# Mutations in a nanobody designed against Neisseria weixii glutathione S-transferase

The target is glutathione S-transferase from Neisseria weixii.

Target sequence: MKLWYSNTSPYVRKVRAVTVHHALGTQIEARLISATAFSEQAEHNRDTPLGRIPVLQTDEGTWLYSSNVIAGYLDAQGSSHSLYPQDDKRWAVLNLHDLAAGMLDNTVDMVGEKLLHPEAEWWQSRHEQIIRRNTRTLPVLADAIKPFDTELNIGTINAVCVIDFLRFRSALTQADTMAGLTELAVWTDEMNARYACLAATQPCA

Starting nanobody, numbered sequentially along the chain: EVQLVESGGGLVQAGGSLRLSCVASGIDFSRAVLAWYRQPPGNERDWVATIAPRNTEYADSVKGRFTVSRDNAKNTLYLQMNSLEPEDTATYYCWDENNWIWGQGTLVTVSS

Predicted complex (target, then binder):
């Protein structure tokens, strides 16, 4: 299998956490993306017309274009316990995953604009809206986590991904101003300590 | 640059013991998530064990016989292999889960 990745993408982190959980790392040819939003790599463009990461090629040669599809595919290839419960927890796990994914989508868009544009060009009212939405979503995220405690599943993995991304990019996300993040950060630190797949994939410069 | 160098492989009789070492450079060893893999002759690489700062996991085939440990002062990962069997014959690799880097491997041969 072939994977286009970066070391700072929270969407890539989710996929990498699934690969570590199932010990699939030997089956993946990893390709680091060096392109920025203003530059492109011809090989990456051939493999995905969307110009996004992560993107995975299966052994059959099919390209998978989203972290959501890739994570589900890799969990199905793995031999460890599934990160996608099929019992009465199923919809609570998927809903937790999607709540975290929605926060990530808005946050990544804001961070991307701030990194690539001078402050005078920022859509500041949209950024303030995103920060307010993230702030009011944190207690909802905390409540969605509670039934799982420190259980490892695709929902709790993605919750760790968003909380760590908020902290990793704190100057741009204004995470220091978000009430309720401190308790979620304590939970996230415990998750990162407890599970090798989360410890190995923490964002770094 | 990140480098992993394995050593301590060799020929050992069944029931014997061997200790492998993996010296790491270019990483924050105290925070590293490191693993041992093995490749039996003519086969794919199989996971053996993983060590994280607060967690250690083993493949079922080696539980109770193998022990992974680390020495942060020496940037060294160890694999203590006891009660060796002929099916433990493989090239043993150190793997860095953080950086996706392999060592060159060290050969272990277990004779009957």
């Amino acid at each position: 299998m072939k994977l286009w990745y970066s070391n700072t993408s929270p969407y890539v982190r989710k996929v990498r956490a699934v690969t570590v959980h199932h010990a699939l790392g030997t089956q993946i040819e990893a390709r680091l993306i060096s392109a920025t939003a203003f530059s492109e790599q011809a090989e990456h463009n051939r493999d995905t017309p969307l110009g996004r990461i992560p993107v995975l090629q299966t052994d059959e040669g099919t390209w998978l274009y989203s972290s959501n599809v890739i994570a589900g595919y890799l969990d199905a290839q793995g031999s460890s316990h599934s990160l996608y419960p099929q019992d009465d927890k199923r919809w609570a796990v998927l809903n937790l995953h999607d709540l975290a994914a929605g926060m990530l989508d808005n946050t990544v868009d804001m961070v991307g604009e701030k990194l690539l544009h001078p402050e005078a060009e920022w859509w500041q009212s949209r950024h303030e809206q995103i920060i307010r939405r993230n702030t009011r979503t944190l207690p909802v995220l905390a409540d969605a986590i509670k039934p799982f405690d420190t259980e490892l599943n695709i929902g709790t993995i993605n919750a760790v991904c968003v909380i760590d991304f908020l902290r990793f990019r704190s100057a741009l996300t204004q995470a220091d101003t978000m009430a309720g993040l401190t308790e979620l950060a304590v939970w996230t630190d415990e998750m990162n300590a407890r599970y090798a797949c989360l410890a190995a994939t923490q964002p770094c410069a | 640059e990140v480098q992993l160098v394995e050593s301590g492989g060799g020929l050992v009789q069944a029931g014997g013991s061997l200790r492998l070492s993996c010296v790491a450079s270019g990483i924050d060893f105290s925070r590293a998530v490191l693993a041992w893999y093995r490749q039996p002759p003519g086969n794919e690489r199989d996971w053996v064990a993983t060590i994280a700062p607060r967690n250690t996991e083993y493949a079922d085939s080696v539980k109770g016989r193998f022990t992974v440990s680390r020495d942060n002062a020496k940037n060294t990962l160890y694999l203590q292999m006891n009660s060796l069997e002929p099916e433990d014959t493989a090239t043993y690799y150190c793997w860095d889960e953080n950086n996706w880097i392999w060592g060159q491997g060290t050969l272990v041969t277990v004779s009957s």

All structures and outcomes here are computed, so each verdict reflects a predicted interface and not a binding measurement.

Round 1. N55→D, in the nanobody's CDR2, scores below the starting design. The mutation replaces a neutral amide with a negatively charged group of similar shape. Neither version is placed reliably on the target, so no contacts explain the drop. The starting design remains the running best.

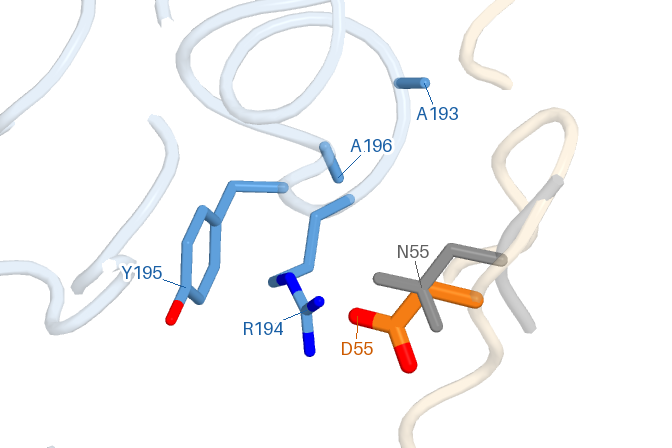
N55→D near target A193, R194, Y195 and A196, with the old side chain gray, the new one orange and target residues blue. Dashes in these pictures mark polar contacts in a single prediction; the text counts only contacts that most of the models share.

Round 2. A52→S/R54→I, both in CDR2, also scores below the running best and is dropped. The pair adds a small hydroxyl group and trades a long, positive side chain for a branched hydrophobic one. The binding mode is still uncertain, leaving the cause unknown.

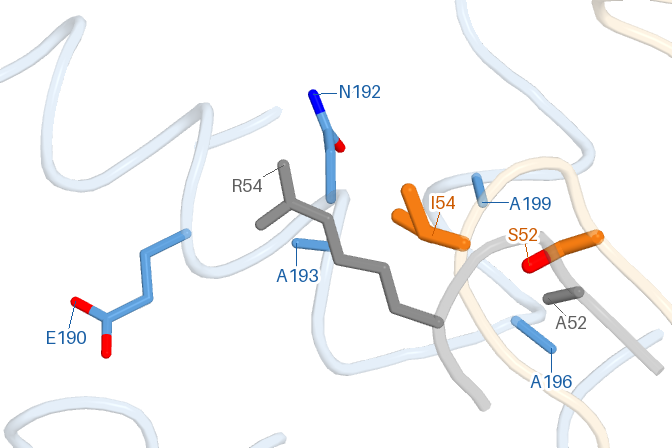
A52→S/R54→I with target E190, N192, A193, A196 and A199.

Round 3. E57→K/W100→Y scores above the starting design and becomes the running best. A defined complex now appears. In CDR3, Y100 lies against target Y5, R16, G25, I28 and A30 and hydrogen-bonds to R16, a mixed setting that plausibly suits an aromatic ring with a polar tip. K57, in CDR2, makes no lasting contact, but its charge reversal may still matter, and neither mutation can take the credit alone.

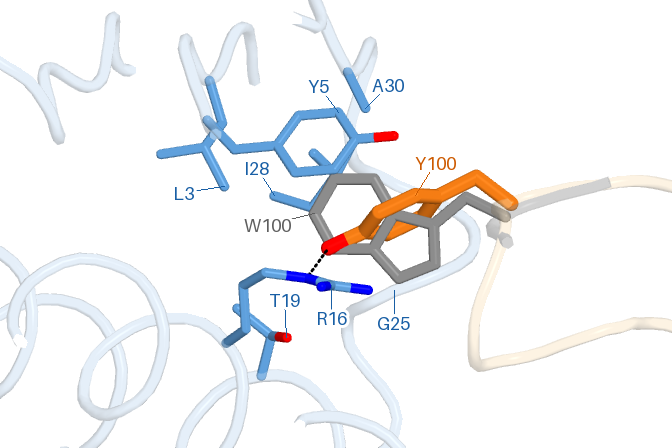
W100→Y among target L3, Y5, R16, T19, G25, I28 and A30.

Round 4. N55→L/E97→F scores far below the running best and is discarded. Beforehand, binder N55 hydrogen-bonds to the backbone of target R194, and E97, in CDR3, rests against target V20. Afterwards, the nanobody has no reliable placement. Leucine's side chain cannot form hydrogen bonds, and phenylalanine may be too bulky, but the two effects are not separated.

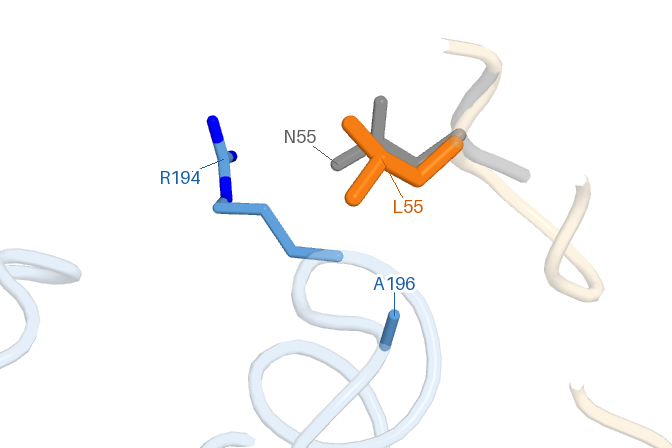
N55→L laid onto the earlier design's pose, beside target R194 and A196.

Round 5. With E97→Y alone, the design scores far below the running best. The glutamate touches V20 on a target helix, whereas the tyrosine variant yields no convincing complex. A rigid aromatic ring may not fit where a flexible chain does, and E97 stays.

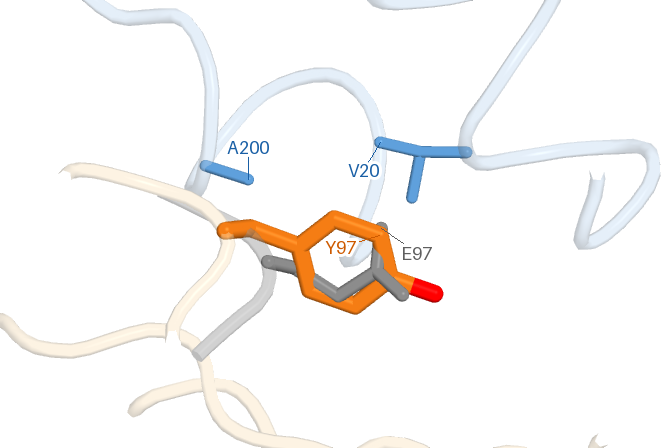
E97→Y beside target V20 and A200.

Round 6. R54→M/N98→W scores far below the running best and is not kept. Binder R54 forms a salt bridge with target E190 and touches A193. N98, in CDR3, hydrogen-bonds through its backbone to target R16, and both touches target A200 and bonds to its backbone. The variant loses a defined binding mode, which could reflect the missing positive charge, the much larger tryptophan, or both.

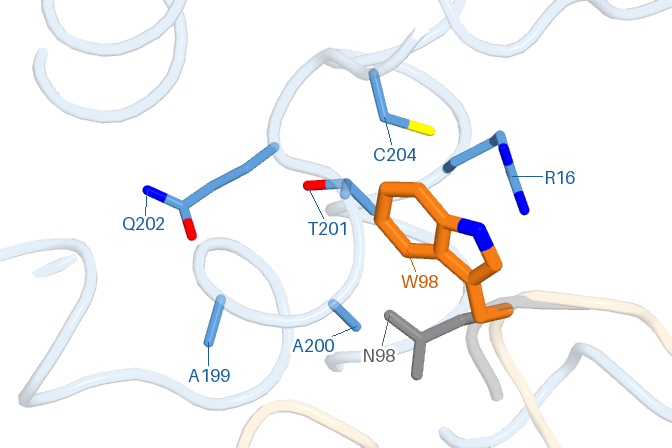
N98→W with target R16, A199, A200, T201, Q202 and C204.

Round 7. The pair R54→Y/Y100→L scores far below the running best, so both existing residues stay. Tyrosine cannot replace arginine's salt bridge to target E190, and leucine lacks the ring and hydroxyl that binder Y100 presents near target Y5, R16 and A30. Either change might explain why the variant cannot be placed with confidence.

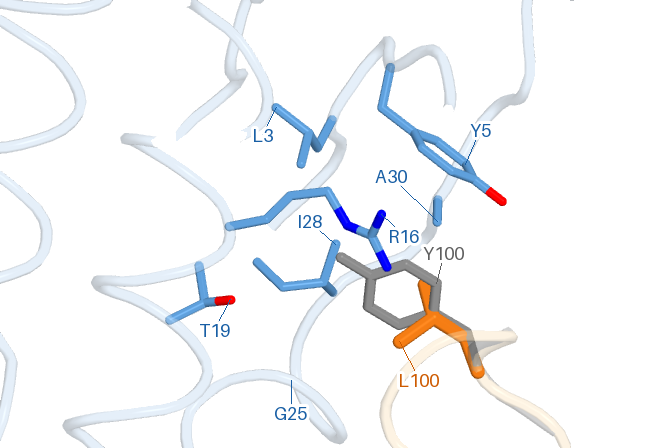
Y100→L superimposed on the earlier design's pose, among target residues including Y5, R16, G25, I28 and A30.

Round 8. E97→D scores far below the running best and is rejected. Aspartate keeps the charge and is only one methylene shorter, yet the complex becomes uncertain. Glutamate may meet target V20 with its hydrocarbon stem, while aspartate would hold its charge closer to that nonpolar surface. Excess bulk is therefore not the only way to lose ground here.

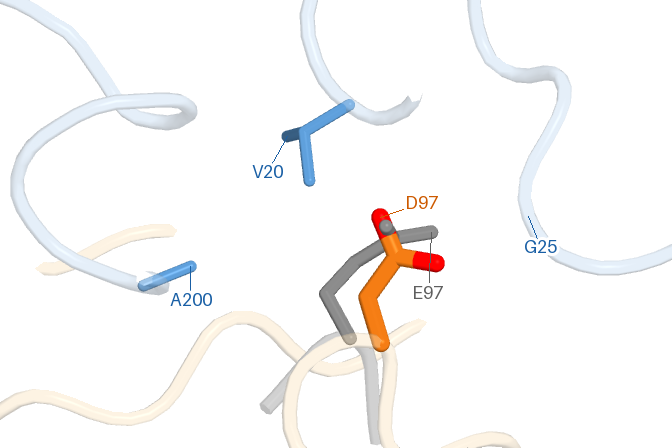
E97→D near target V20, G25 and A200.

Round 9. N98→T scores above the running best and is carried forward. Threonine preserves both hydrogen bonds, one from its backbone to target R16 and one to the backbone of target A200. Close packing against A200 is lost, as is the contact between binder Y100 and target G25, so the contacts do not explain the gain. The branched side chain might help hold CDR3 in shape.

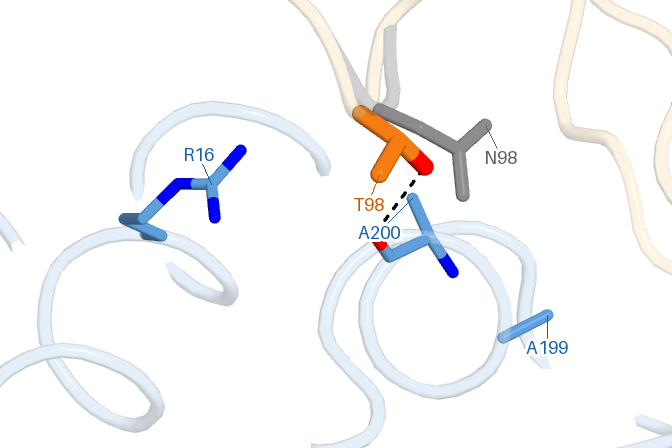
N98→T beside target R16, A199 and A200.

Round 10. N55→D, applied to this newer design, scores above the running best and replaces it. Where asparagine bonds to the backbone of target R194, aspartate bonds to the backbone of target A196 and nestles against Y195 and A196. A carboxylate is a good acceptor for a backbone NH, which may favor this arrangement. Framework residues R45 and W47 also gain contacts with target T26 and A23, respectively, although binder R54 comes close to the similarly positive target R194. The same mutation scores lower in round 1, so its value depends on the rest of the binder.

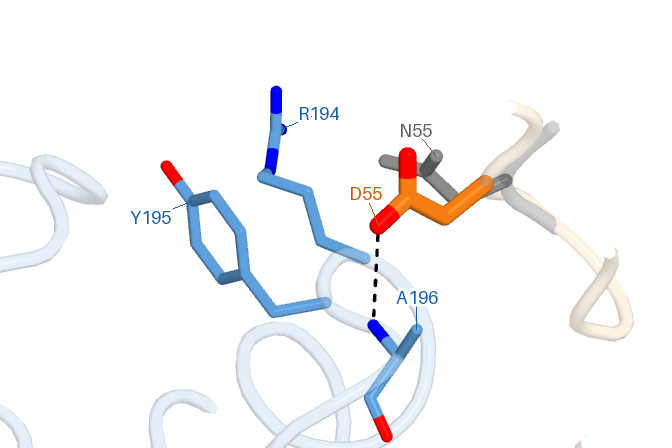
N55→D beside target R194, Y195 and A196.

Round 11. E97→V scores above the running best and is adopted. Valine keeps the backbone hydrogen bond to target R16 and the contact with V20, and also reaches target A200. Binder T98 now sits against A200 too, while V33, in CDR1, loses touch with target A196. A compact hydrophobic side chain appears to match this nonpolar spot, which fits glutamate being tolerated while the short, charged aspartate and the large aromatics are not.

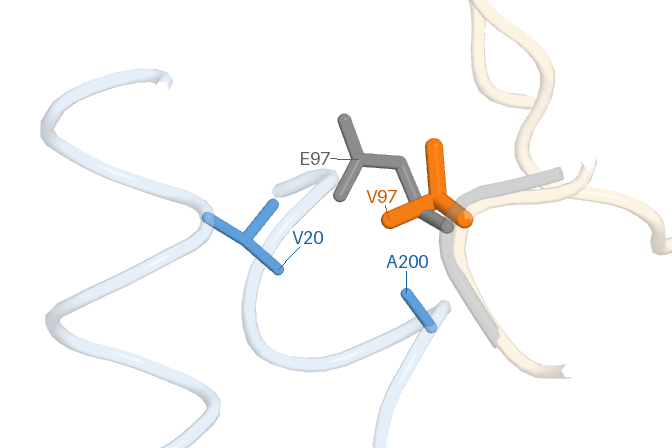
E97→V with target V20 and A200.

Round 12. Y100→P scores far below the running best, and tyrosine is retained. Its contacts with target Y5, R16 and A30, including the hydrogen bond to R16, give way to an ill-defined complex. Proline removes the aromatic ring and hydroxyl and also restricts the backbone, so lost contacts and a distorted CDR3 are both plausible causes.

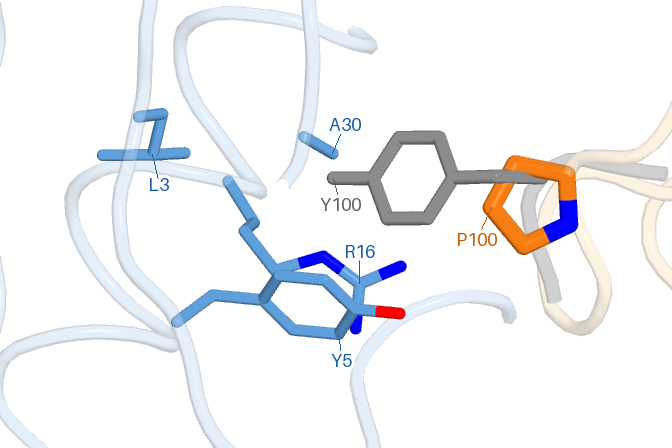
Y100→P laid onto the earlier design's pose, with target L3, Y5, R16 and A30.

Round 13. D55→E/T98→N scores far below the running best and is set aside. The longer E55 still touches target Y195 and bonds to the backbone of A196, but no longer packs against A196. N98 makes the same contacts as T98, and binder K57 gains a hydrogen bond to the backbone of target H21. These small shifts do not account for so large a fall. Undoing round 9 may contribute, but each mutation's share is unknown.

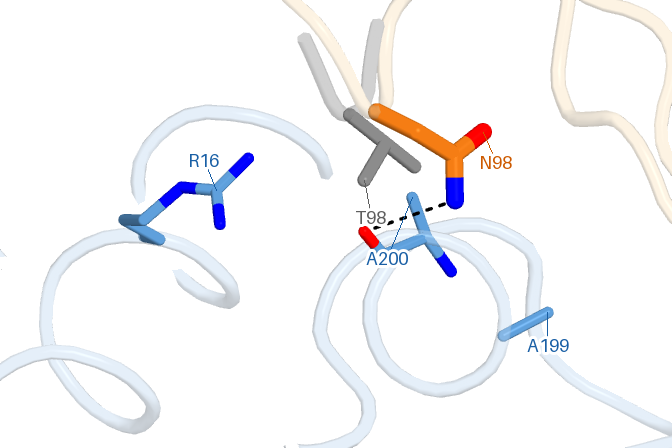
T98→N near target R16, A199 and A200.

Round 14. A52→G scores about level with the running best, which stays in place. Without its methyl group, binder position 52 only grazes target A196. Elsewhere, binder V33 regains target A196, binder P53 meets target A199, and K57 bonds to the backbone of target H21, while framework R45 loses target T26. The gains and losses seem to cancel.

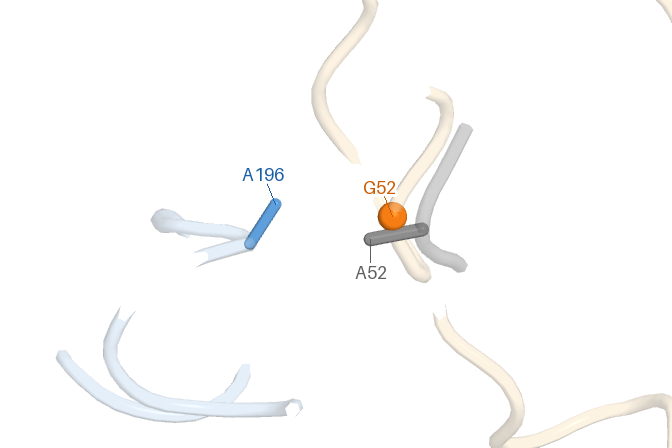
A52→G beside target A196.

Round 15. With D55→G, the design scores far below the running best, so D55 remains. Glycine removes the side chain that lies against target Y195 and A196, along with a carboxylate able to bond to the target's backbone. No dependable binding mode is found, suggesting that aspartate anchors CDR2, though added loop flexibility could also play a part.

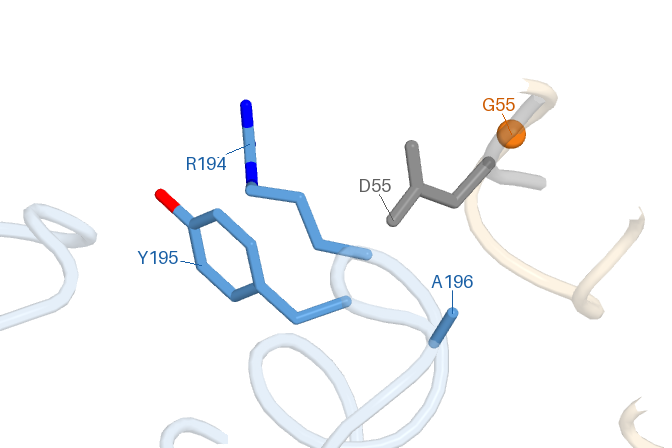
D55→G superimposed on the earlier design's pose, with target R194, Y195 and A196.

Round 16. A52→G/P53→L scores above the running best, and both mutations are kept. Binder P53 has no consistent target contact, whereas L53 lies against target A193 and A199, small helical residues that suit a hydrophobic partner. G52 again only brushes target A196, binder V33 regains that alanine, and K57 now hydrogen-bonds to both the backbone and the side chain of target H21. Because A52→G alone is neutral, leucine probably supplies the gain, though it may need the neighboring glycine to do so.

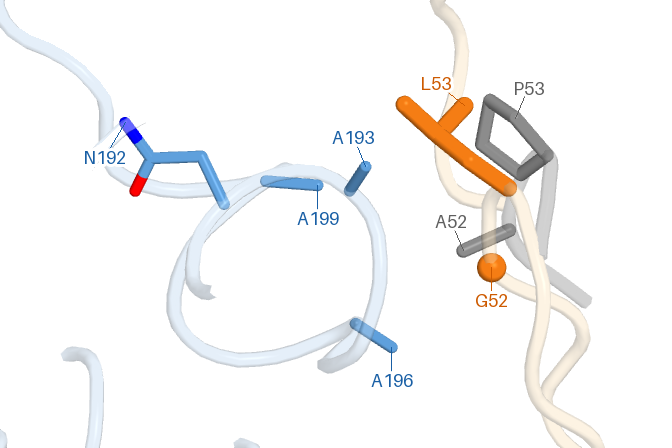
A52→G/P53→L with target N192, A193, A196 and A199.

The best design overall is that of round 16, which carries A52→G/P53→L/N55→D/E57→K/E97→V/N98→T/W100→Y. It scores far above the starting design and has a confidently predicted interface.

Final nanobody: EVQLVESGGGLVQAGGSLRLSCVASGIDFSRAVLAWYRQPPGNERDWVATIGLRDTKYADSVKGRFTVSRDNAKNTLYLQMNSLEPEDTATYYCWDVTNYIWGQGTLVTVSS

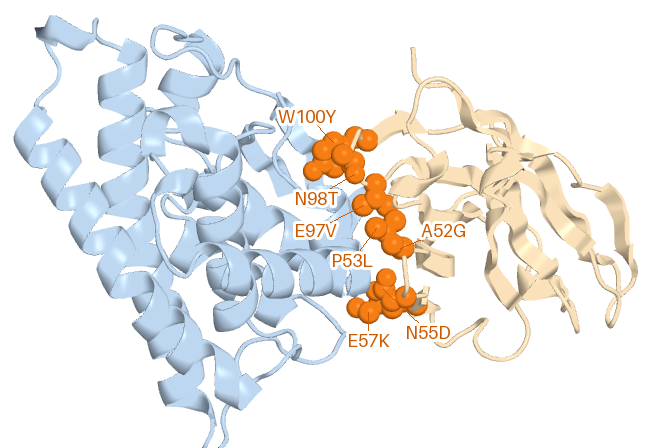
The whole final complex, with the target pale blue, the binder pale orange and side chains that differ from the start as orange spheres.

The predictions favor a binder that covers the target's small nonpolar residues and adds a few well-placed polar bonds. In CDR3, this means a compact hydrophobic valine at 97 against target V20 and A200, threonine at 98 bonding to target R16 and A200, and tyrosine at 100 against target Y5, R16 and A30.

In CDR2, they favor leucine at 53, next to glycine at 52, over target A193 and A199, and a short aspartate at 55 bonding to the backbone of target A196. Binder R54 pairs with target E190 and binder K57 bonds to target H21, although neither position is tested alone. Unmutated binder residues complete the surface: V33 meets target A196, A199 and A200, while the aromatic Y37, W47, W95 and W102 together cover target A23, G25 and T26.

The clearest substitutions to avoid in the binder are tyrosine or aspartate at 97, proline at 100 and glycine at 55. The predictions also disfavor replacing R54, or introducing S52, L55, E55, F97, W98 or L100, but that evidence comes only from paired mutations.